The starting design is a 72-residue minibinder that lays its second helix across the ATP-binding subunit ClpA of the Clp protease from Nonomuraea. The structures are models, and every verdict on binding is a prediction drawn from them, not a measurement.

The target sequence: MFERFTDRARRVLVLSQEEARALDHHHIGTEHLLLGLVREGEAVAAKALEGFGIGLEGARRQVVELAGRGETAAQGHLPFTARASRALQLAGQESQDRGLDYIGTEHLLLGLVREGTGTGVQALGKLGADLGAVTRAVDELVGKYRAPRA

The starting binder: MSYEEFYSSLDFDEWVLYNILSIFFNGGKPILGENGEEKEIDEESLPEEYREIYRRILRKYREWFREYRRRQ

Structure prediction before any mutation:
């Protein structure tokens, strides 16, 4: 079954391209997915990241420190790297593992974490986010919004 | 007239769906190839809101490919 990306998850993909282009990068990597998640600002992933004190300017600086800036402006739409594509595939798996028929920003964040090797995860680590704690923060936020309090 | 021009002609909704379909149906490889190859996707398997977007992508691709062939 093909899961539907939520509106905010789709917006994260668009914002990821904008962040890559702003750095004169010619591909969308996991580091740009991270920036898109932070920049989106309002859905579950952004709330989880906010809980670790991760803001857009700090994340941008960390990405530049790890990946640098490009030398030439990129033209047109950018392709995703293999690691970013794998993170998106794993986001689908995270949704499916939870029995859901949609892929939200929380699943994008979990897929990025689960991929485990790209510059986005390295940036998260440098910003002080323990990867197990990210997963727990997502699950707590989702539980808070969807389950009645006992 | 290049393949990259086709890809860059996609609006944001089309670009997002194109990449999602490539990632989930074709292992990250493009569903629409530089040499006229198309990955078969059953439209009925897609959420209804995606079907018209998918058809627009196919129209743009096929128009691009027809023009590309004319110039070869």
């Amino acid at each position: 079954m093909f899961e539907r990306f939520t509106d905010r998850a789709r917006r994260v993909l668009v914002l990821s391209q904008e962040e890559a282009r702003a750095l004169d990068h010619h591909h969308i990597g996991t580091e740009h997915l991270l920036l898109g998640l932070v920049r989106e600002g309002e859905a579950v992933a952004a709330k989880a990241l906010e809980g670790f004190g991760i803001g857009l300017e700090g994340a941008r600086r960390q990405v530049v420190e790890l990946a640098g800036r490009g030398e030439t402006a990129a033209q047109g739409h950018l392709p995703f790297t293999a690691r970013a594509s794998r993170a998106l595939q794993l986001a689908g798996q995270e949704s499916q593992d939870r029995g859901l028929d949609y892929i939200g920003t929380e699943h994008l964040l979990l897929g990025l974490v689960r991929e485990g090797t790209g510059t986005g995860v390295q940036a998260l680590g440098k910003l002080g986010a323990d990867l197990g704690a990210v997963t727990r923060a997502v699950d707590e936020l989702v539980g808070k919004y969807r389950a009645p309090r006992a | 007239m290049s393949y990259e021009e086709f890809y860059s002609s996609l609006d944001f909704d089309e670009w997002v769906l194109y990449n999602i379909l490539s990632i989930f149906f074709n292992g990250g490889k493009p569903i629409l190839g530089e040499n006229g190859e198309e990955k078969e996707i059953d439209e009925e398997s897609l959420p209804e809101e995606y079907r018209e977007i998918y058809r627009r992508i196919l129209r743009k691709y096929r128009e691009w490919f027809r023009e590309y062939r004319r110039r070869q």

On that helix, binder W15 nestles among target L13, V14, Q17, I28, H77 and F80, while I20, I23 and F24 cover a patch formed by target F2, F5, L13, S85, L88, Q89, G92 and I103. Binder L21, F25, P47 and Y50 also gather around target F2. Binder Y7, S8 and L10 hydrogen-bond to the target loop around H77, and binder E49 forms a salt bridge with target R4. Each step is compared with the incumbent, the best design so far.

We begin with I23→E/F24→E/P47→E, and predicted binding is sharply reduced. Binder I23 lay against target L88 and its neighbors, while F24 and P47 both touched target F2. The variant has no reliable pose, plausibly because three carboxylates are costly to strip of water and press onto a largely nonpolar surface.

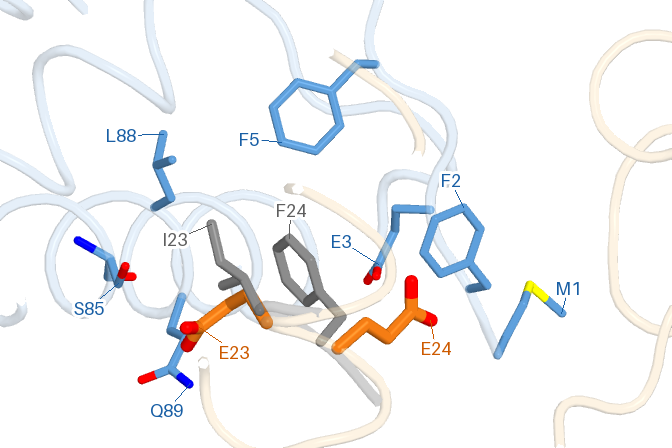
I23→E/F24→E laid onto the earlier pose near target F2, F5, L88 and Q89, with old side chains gray, new ones orange and target residues blue. These views use one predicted model apiece and draw its polar contacts as dashes; the text counts only contacts that most of the models share.

With S8→D/W15→F, computed binding goes down a long way. Binder D8 keeps the serine's contacts, but F15 reaches only target Q17 and H77, giving up L13, V14, I28 and F80. Binder Y7 also loses hold of target L78. The smaller ring probably underfills the tryptophan's site, though the new charge may contribute.

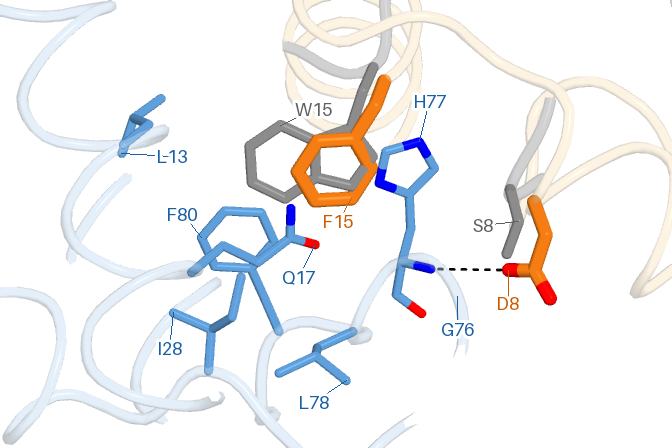
W15→F and S8→D, with target L13, Q17, I28, H77 and F80.

S2→G/S8→N is a better predicted binder and becomes the incumbent. Binder position 2 has no lasting contact in either form, and N8, like the serine, rests on target G76 and hydrogen-bonds to the H77 backbone. The contacts don't explain the gain.

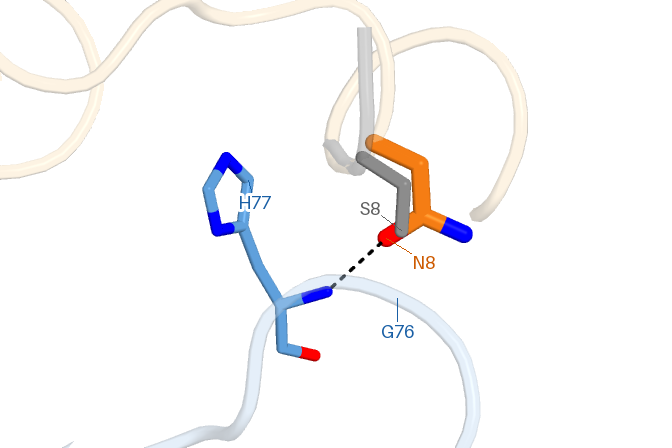
S8→N beside target G76 and H77.

The calculation strongly disfavors N8→S/W15→F. No trustworthy pose emerges. Serine at binder position 8 sat well enough in the starting design, so suspicion falls on the change at 15, now shared by two large losses. The broad indole seems necessary to span target L13, I28 and F80.

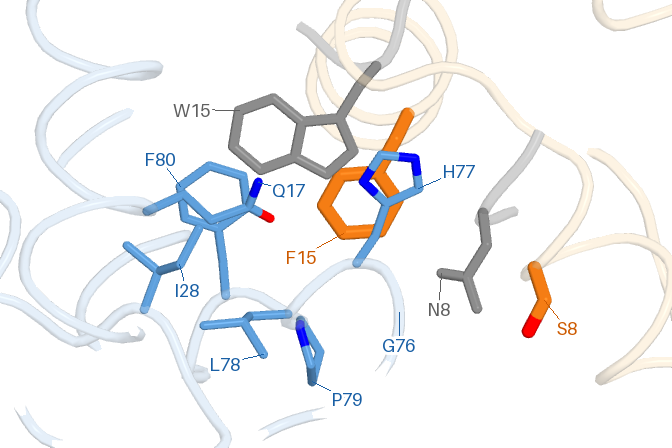
W15→F and N8→S, with target Q17, I28, H77 and F80.

Next comes E4→Q/I20→L/F25→L, and predicted binding is improved. Binder Q4 adds a hydrogen bond to the backbone of target H77, where the glutamate had no steady contact; an amide can donate a hydrogen bond, which a carboxylate cannot. Both leucines keep their predecessors' partners, and binder L17 now touches target F2. The credit can't be divided, and all three changes carry forward.

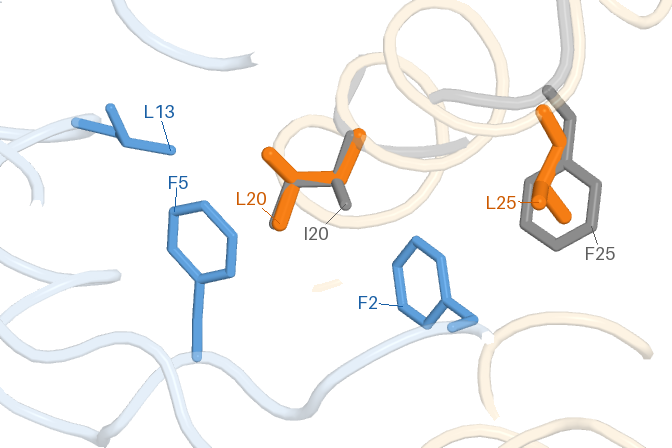
I20→L and F25→L against target F2, F5 and L13.

N19→L/G27→T makes a poorer predicted binder. Binder position 19 still meets target F80, and position 27 still only grazes target Q89, so the contacts offer no reason. One possibility is that the binder's loop needs a backbone shape that comes more easily to glycine.

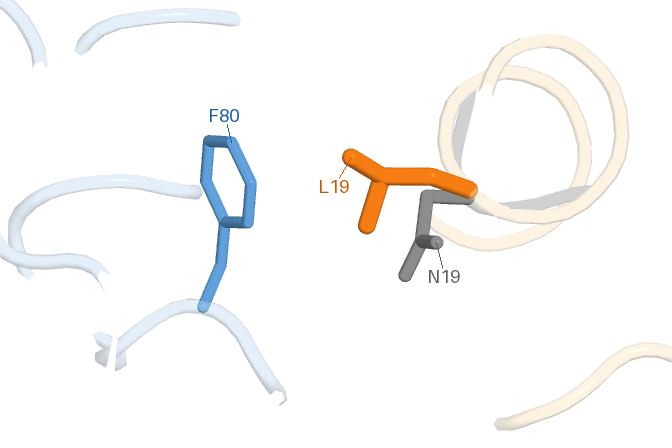
N19→L next to target F80.

For I23→Y/Y50→Q, computed binding drops steeply, and the binder shifts on the target. Y23 moves onto target A82, S85 and R86, abandoning L88 and the hydrogen bond from its backbone to Q89. In the incumbent, binder Y50 touches target F2 and hydrogen-bonds to R10 and the F5 backbone; Q50 reaches only target M1. A ring too bulky at 23 or a ring missing at 50 could each unseat the helix.

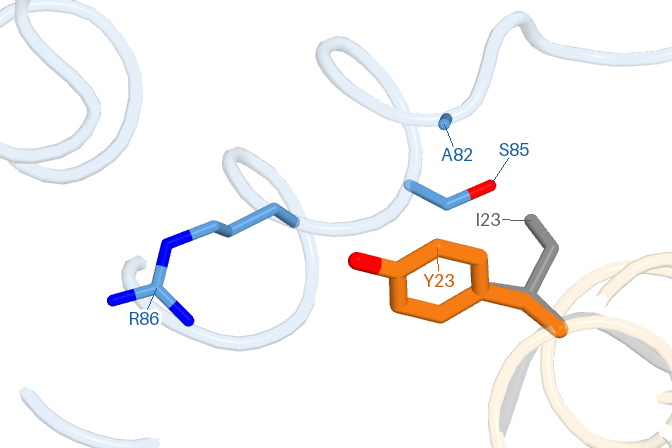
I23→Y near target A82, S85 and R86, with the old binder laid onto the new pose.

L21→T/I23→A is disfavored by the calculation. Binder T21 still touches target F2. A23 keeps target L88 and its backbone hydrogen bond to Q89, but no longer packs against S85 or Q89. Both side chains are smaller, and thinner nonpolar coverage is the likely cost.

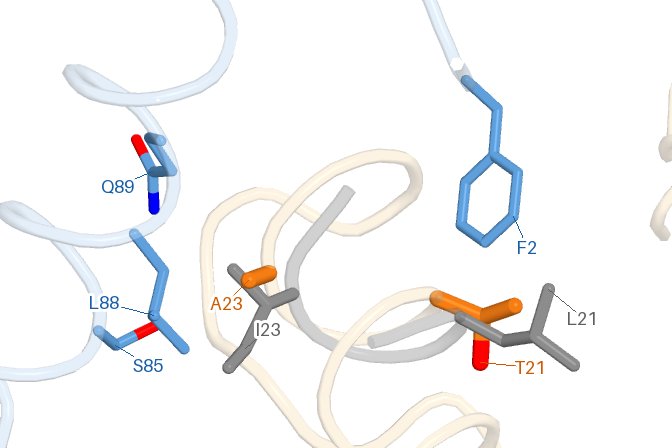
I23→A and L21→T, with target F2, S85, L88 and Q89.

The step L25→W/G27→L also reduces predicted binding. Binder W25 meets target F2 as the leucine did, and L27 merely brushes target Q89, so the extra bulk finds no new partner. Both replacements of binder G27 have now accompanied losses, which hints at a need for glycine without isolating it.

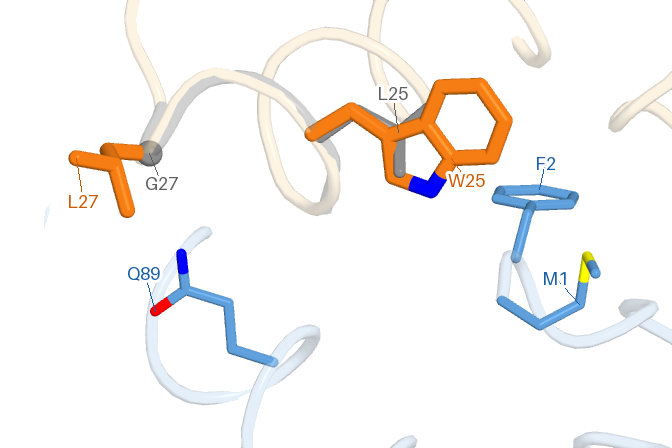
L25→W and G27→L, with target M1, F2 and Q89.

After L20→I/E49→D, predicted binding is essentially unchanged, and the incumbent stays. Binder I20 covers the same target F2, F5 and L13, and the shorter D49 still pairs with target R4. Binder L17 leaves target F2 and Y50 loses its bond to target R10, at no evident cost. Either branched side chain appears to serve at 20, and either acid at 49.

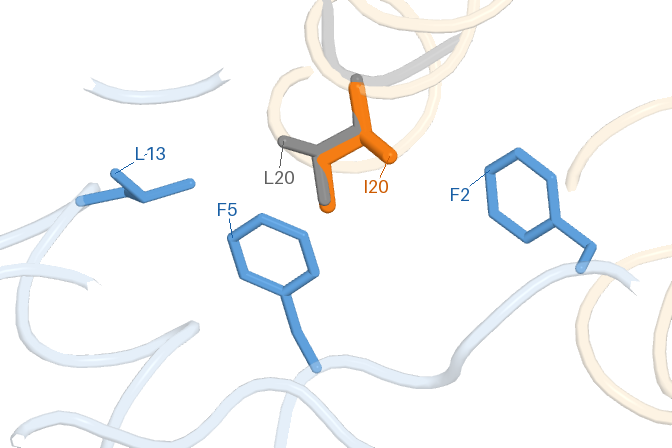
L20→I among target F2, F5 and L13.

L10→A/L21→N gives a far poorer predicted binder, with no dependable pose. Binder L10 bonded to target H77 through its backbone, which alanine could also do in principle, so its side chain may matter for shaping the binder. N21 would put a polar amide where leucine covered target F2. Either change could be responsible.

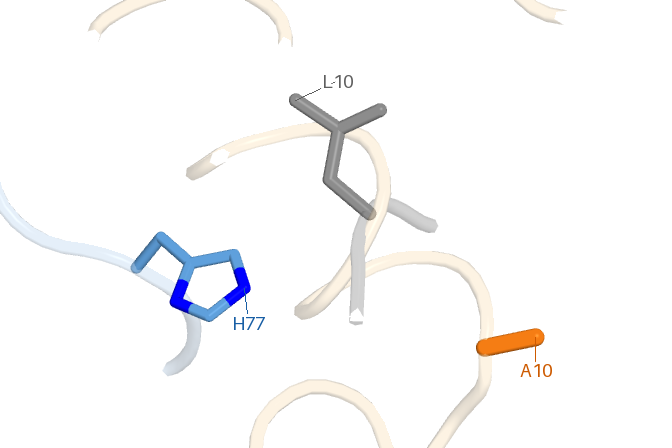
L10→A beside target H77, with the variant laid onto the earlier pose.

With D11→F/F24→I, computed binding holds about level, and neither change is kept. Binder F11 makes no steady contact. I24 retains target F2 and F5 but lets go of L88, Q89, G92 and I103, while binder I23 picks up target F80. This suggests that covering the two phenylalanines is the main job of position 24.

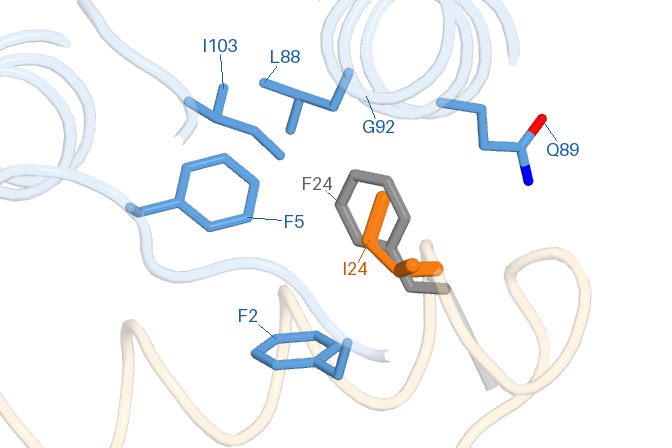
F24→I, with target F2, F5, L88, Q89, G92 and I103.

Y7→R/L21→K/Y50→F is heavily disfavored by the calculation. Binder R7 hardly reaches target H77, whereas the tyrosine packed against H77 and L78 and bonded to the L78 backbone. F50, lacking a hydroxyl, loses the bonds to target F5 and R10. K21 brings a charge beside target F2, and binder F24 and L25 both lose that ring. Several supports weaken together, so no single change takes the blame.

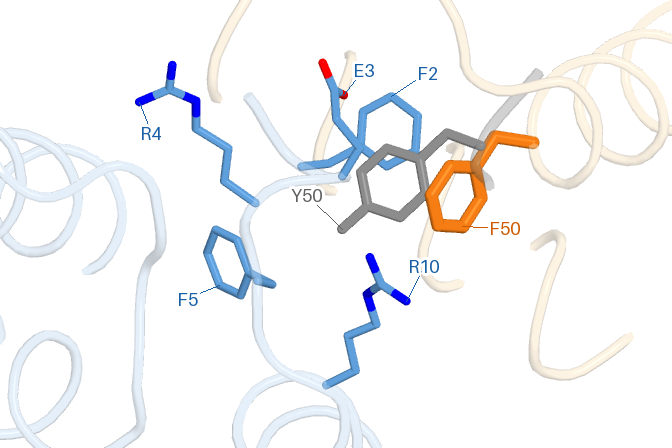
Y50→F, with target F2, E3, R4, F5 and R10.

L17→V/F24→M leaves predicted binding about where it was, so the incumbent stands. Binder V17 and L20 fall out of contact with target F2, but M24 holds target F2, F5 and Q89, and binder I23 again gains target F80. A flexible nonpolar side chain can apparently stand in for the ring at 24.

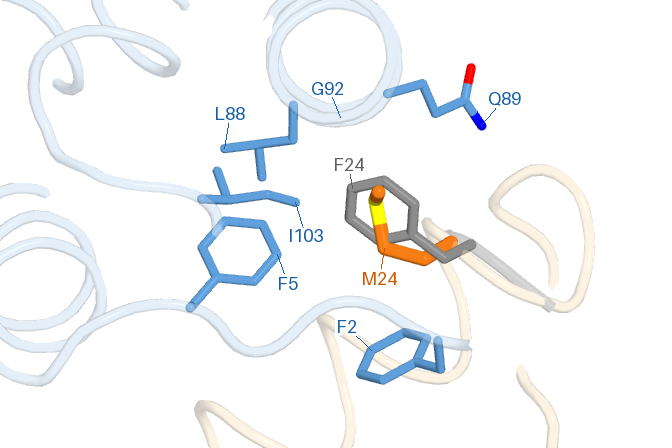
F24→M, with target F2, F5 and Q89 among the surrounding residues.

Computed binding goes down sharply with L20→S/Y50→F. The small, polar S20 keeps target F2 but loses F5 and L13, and binder F50 again lacks the tyrosine's hydrogen bonds. Binder F24 slips off target F2 and G92. A gap in the nonpolar center is a plausible cause, though every replacement of Y50 has also come with a large loss.

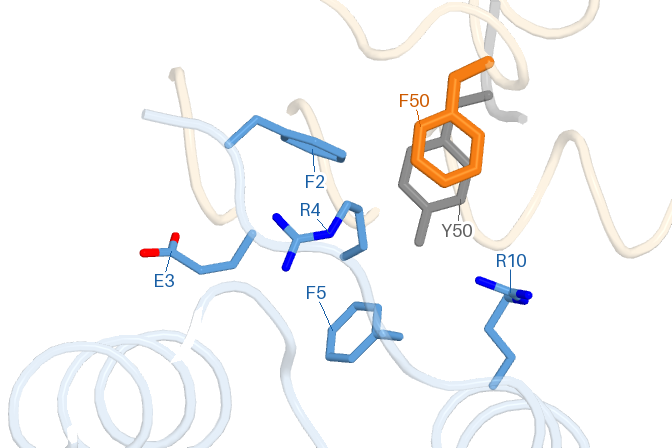
Y50→F near target F2, R4, F5 and R10.

N19→A/L21→I/F24→Q is a poorer predicted binder. Binder A19 still touches target F80, but I21 scarcely reaches target F2. Q24 keeps F2 and gains a hydrogen bond to the target E3 backbone, while leaving F5 and the rest of the patch. Isoleucine and methionine both kept F5, so the new bond may be a poor trade for nonpolar packing, although the other changes could matter too.

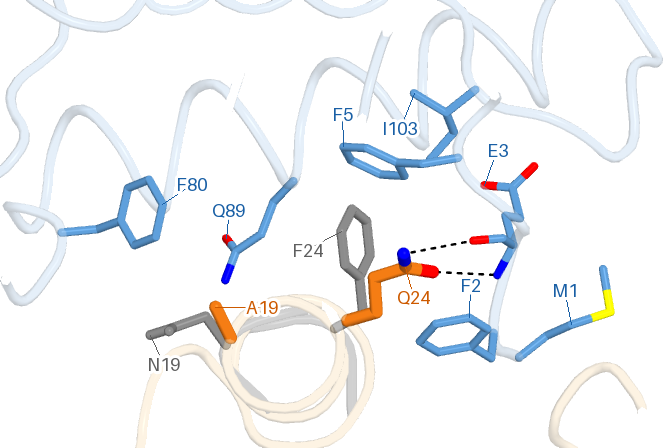
F24→Q and N19→A, with target F2, E3, F5 and F80.

The calculation barely distinguishes G2→S/L25→I from the incumbent, which stays. Binder position 2 remains away from the target, and I25 touches target F2 as leucine did. Since serine returns without evident cost, the earlier gain from S2→G/S8→N more likely came from the asparagine.

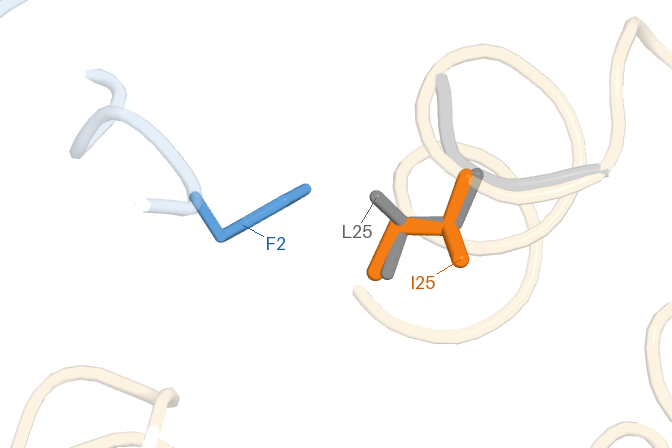
L25→I against target F2.

Under L17→Q/L25→T/G28→Y, predicted binding is greatly reduced, and the model cannot place the binder with confidence. Two leucines that touched target F2 become polar, and a loop glycine that only skimmed target Q89 acquires a large ring. Poorer cover for F2, a strained loop, or both could account for it.

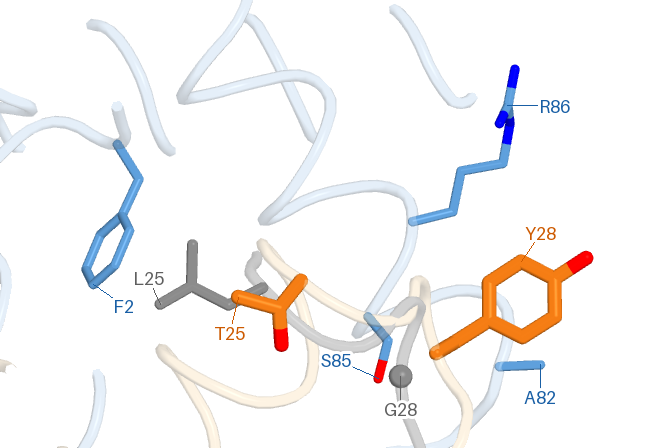
G28→Y and L25→T, with target F2, A82, S85 and R86.

F12→D/S22→N is favored by the calculation and becomes the incumbent. Binder D12 keeps target V14 but loses H77, position 22 has no steady contact either way, and binder Y50 gives up its bond to target R10. These contacts don't explain the improvement. Aspartate often stabilizes the start of a helix, which might help here, but the two changes are never tested apart.

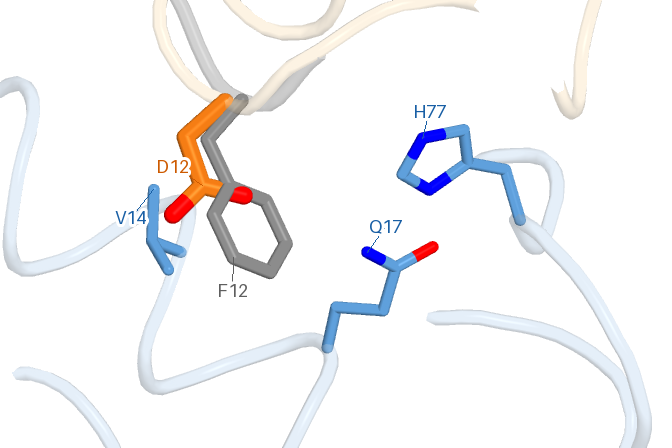
F12→D, with target V14, Q17 and H77.

That design is the best overall. It carries S2→G/E4→Q/S8→N/F12→D/I20→L/S22→N/F25→L, has a confidently modeled interface, and is a far better predicted binder than the start.

Its sequence: MGYQEFYNSLDDDEWVLYNLLNIFLNGGKPILGENGEEKEIDEESLPEEYREIYRRILRKYREWFREYRRRQ

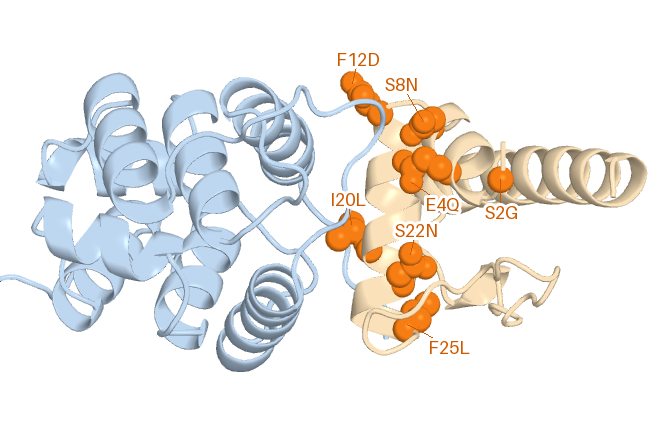
The whole final complex, with the target pale blue, the binder pale orange and the side chains that differ from the start as orange spheres.

So what does this target want? Changes always came in groups, so the lessons are inferences, but the predictions favor a nonpolar enclosure for target F2 and the neighboring F5. That means leucine or isoleucine at binder positions 20 and 25, leucine at 21, and phenylalanine, isoleucine or methionine at 24. They favor the full tryptophan at binder 15, spanning target L13, Q17, I28, H77 and F80, and a mid-sized isoleucine at 23 against target L88 and Q89.

Around that center, the predictions favor hydrogen bonds to the target's H77 loop from binder Q4, Y7, N8 and the L10 backbone. They also favor tyrosine at binder 50, which both touches target F2 and bonds to the F5 backbone, and they accept either acid at 49 opposite target R4. The changes to avoid are polar or charged side chains around target F2 and F5, a smaller ring at binder 15, a much larger or smaller residue at 23 and, more tentatively, anything that replaces binder N19 or the loop glycines at 27 and 28.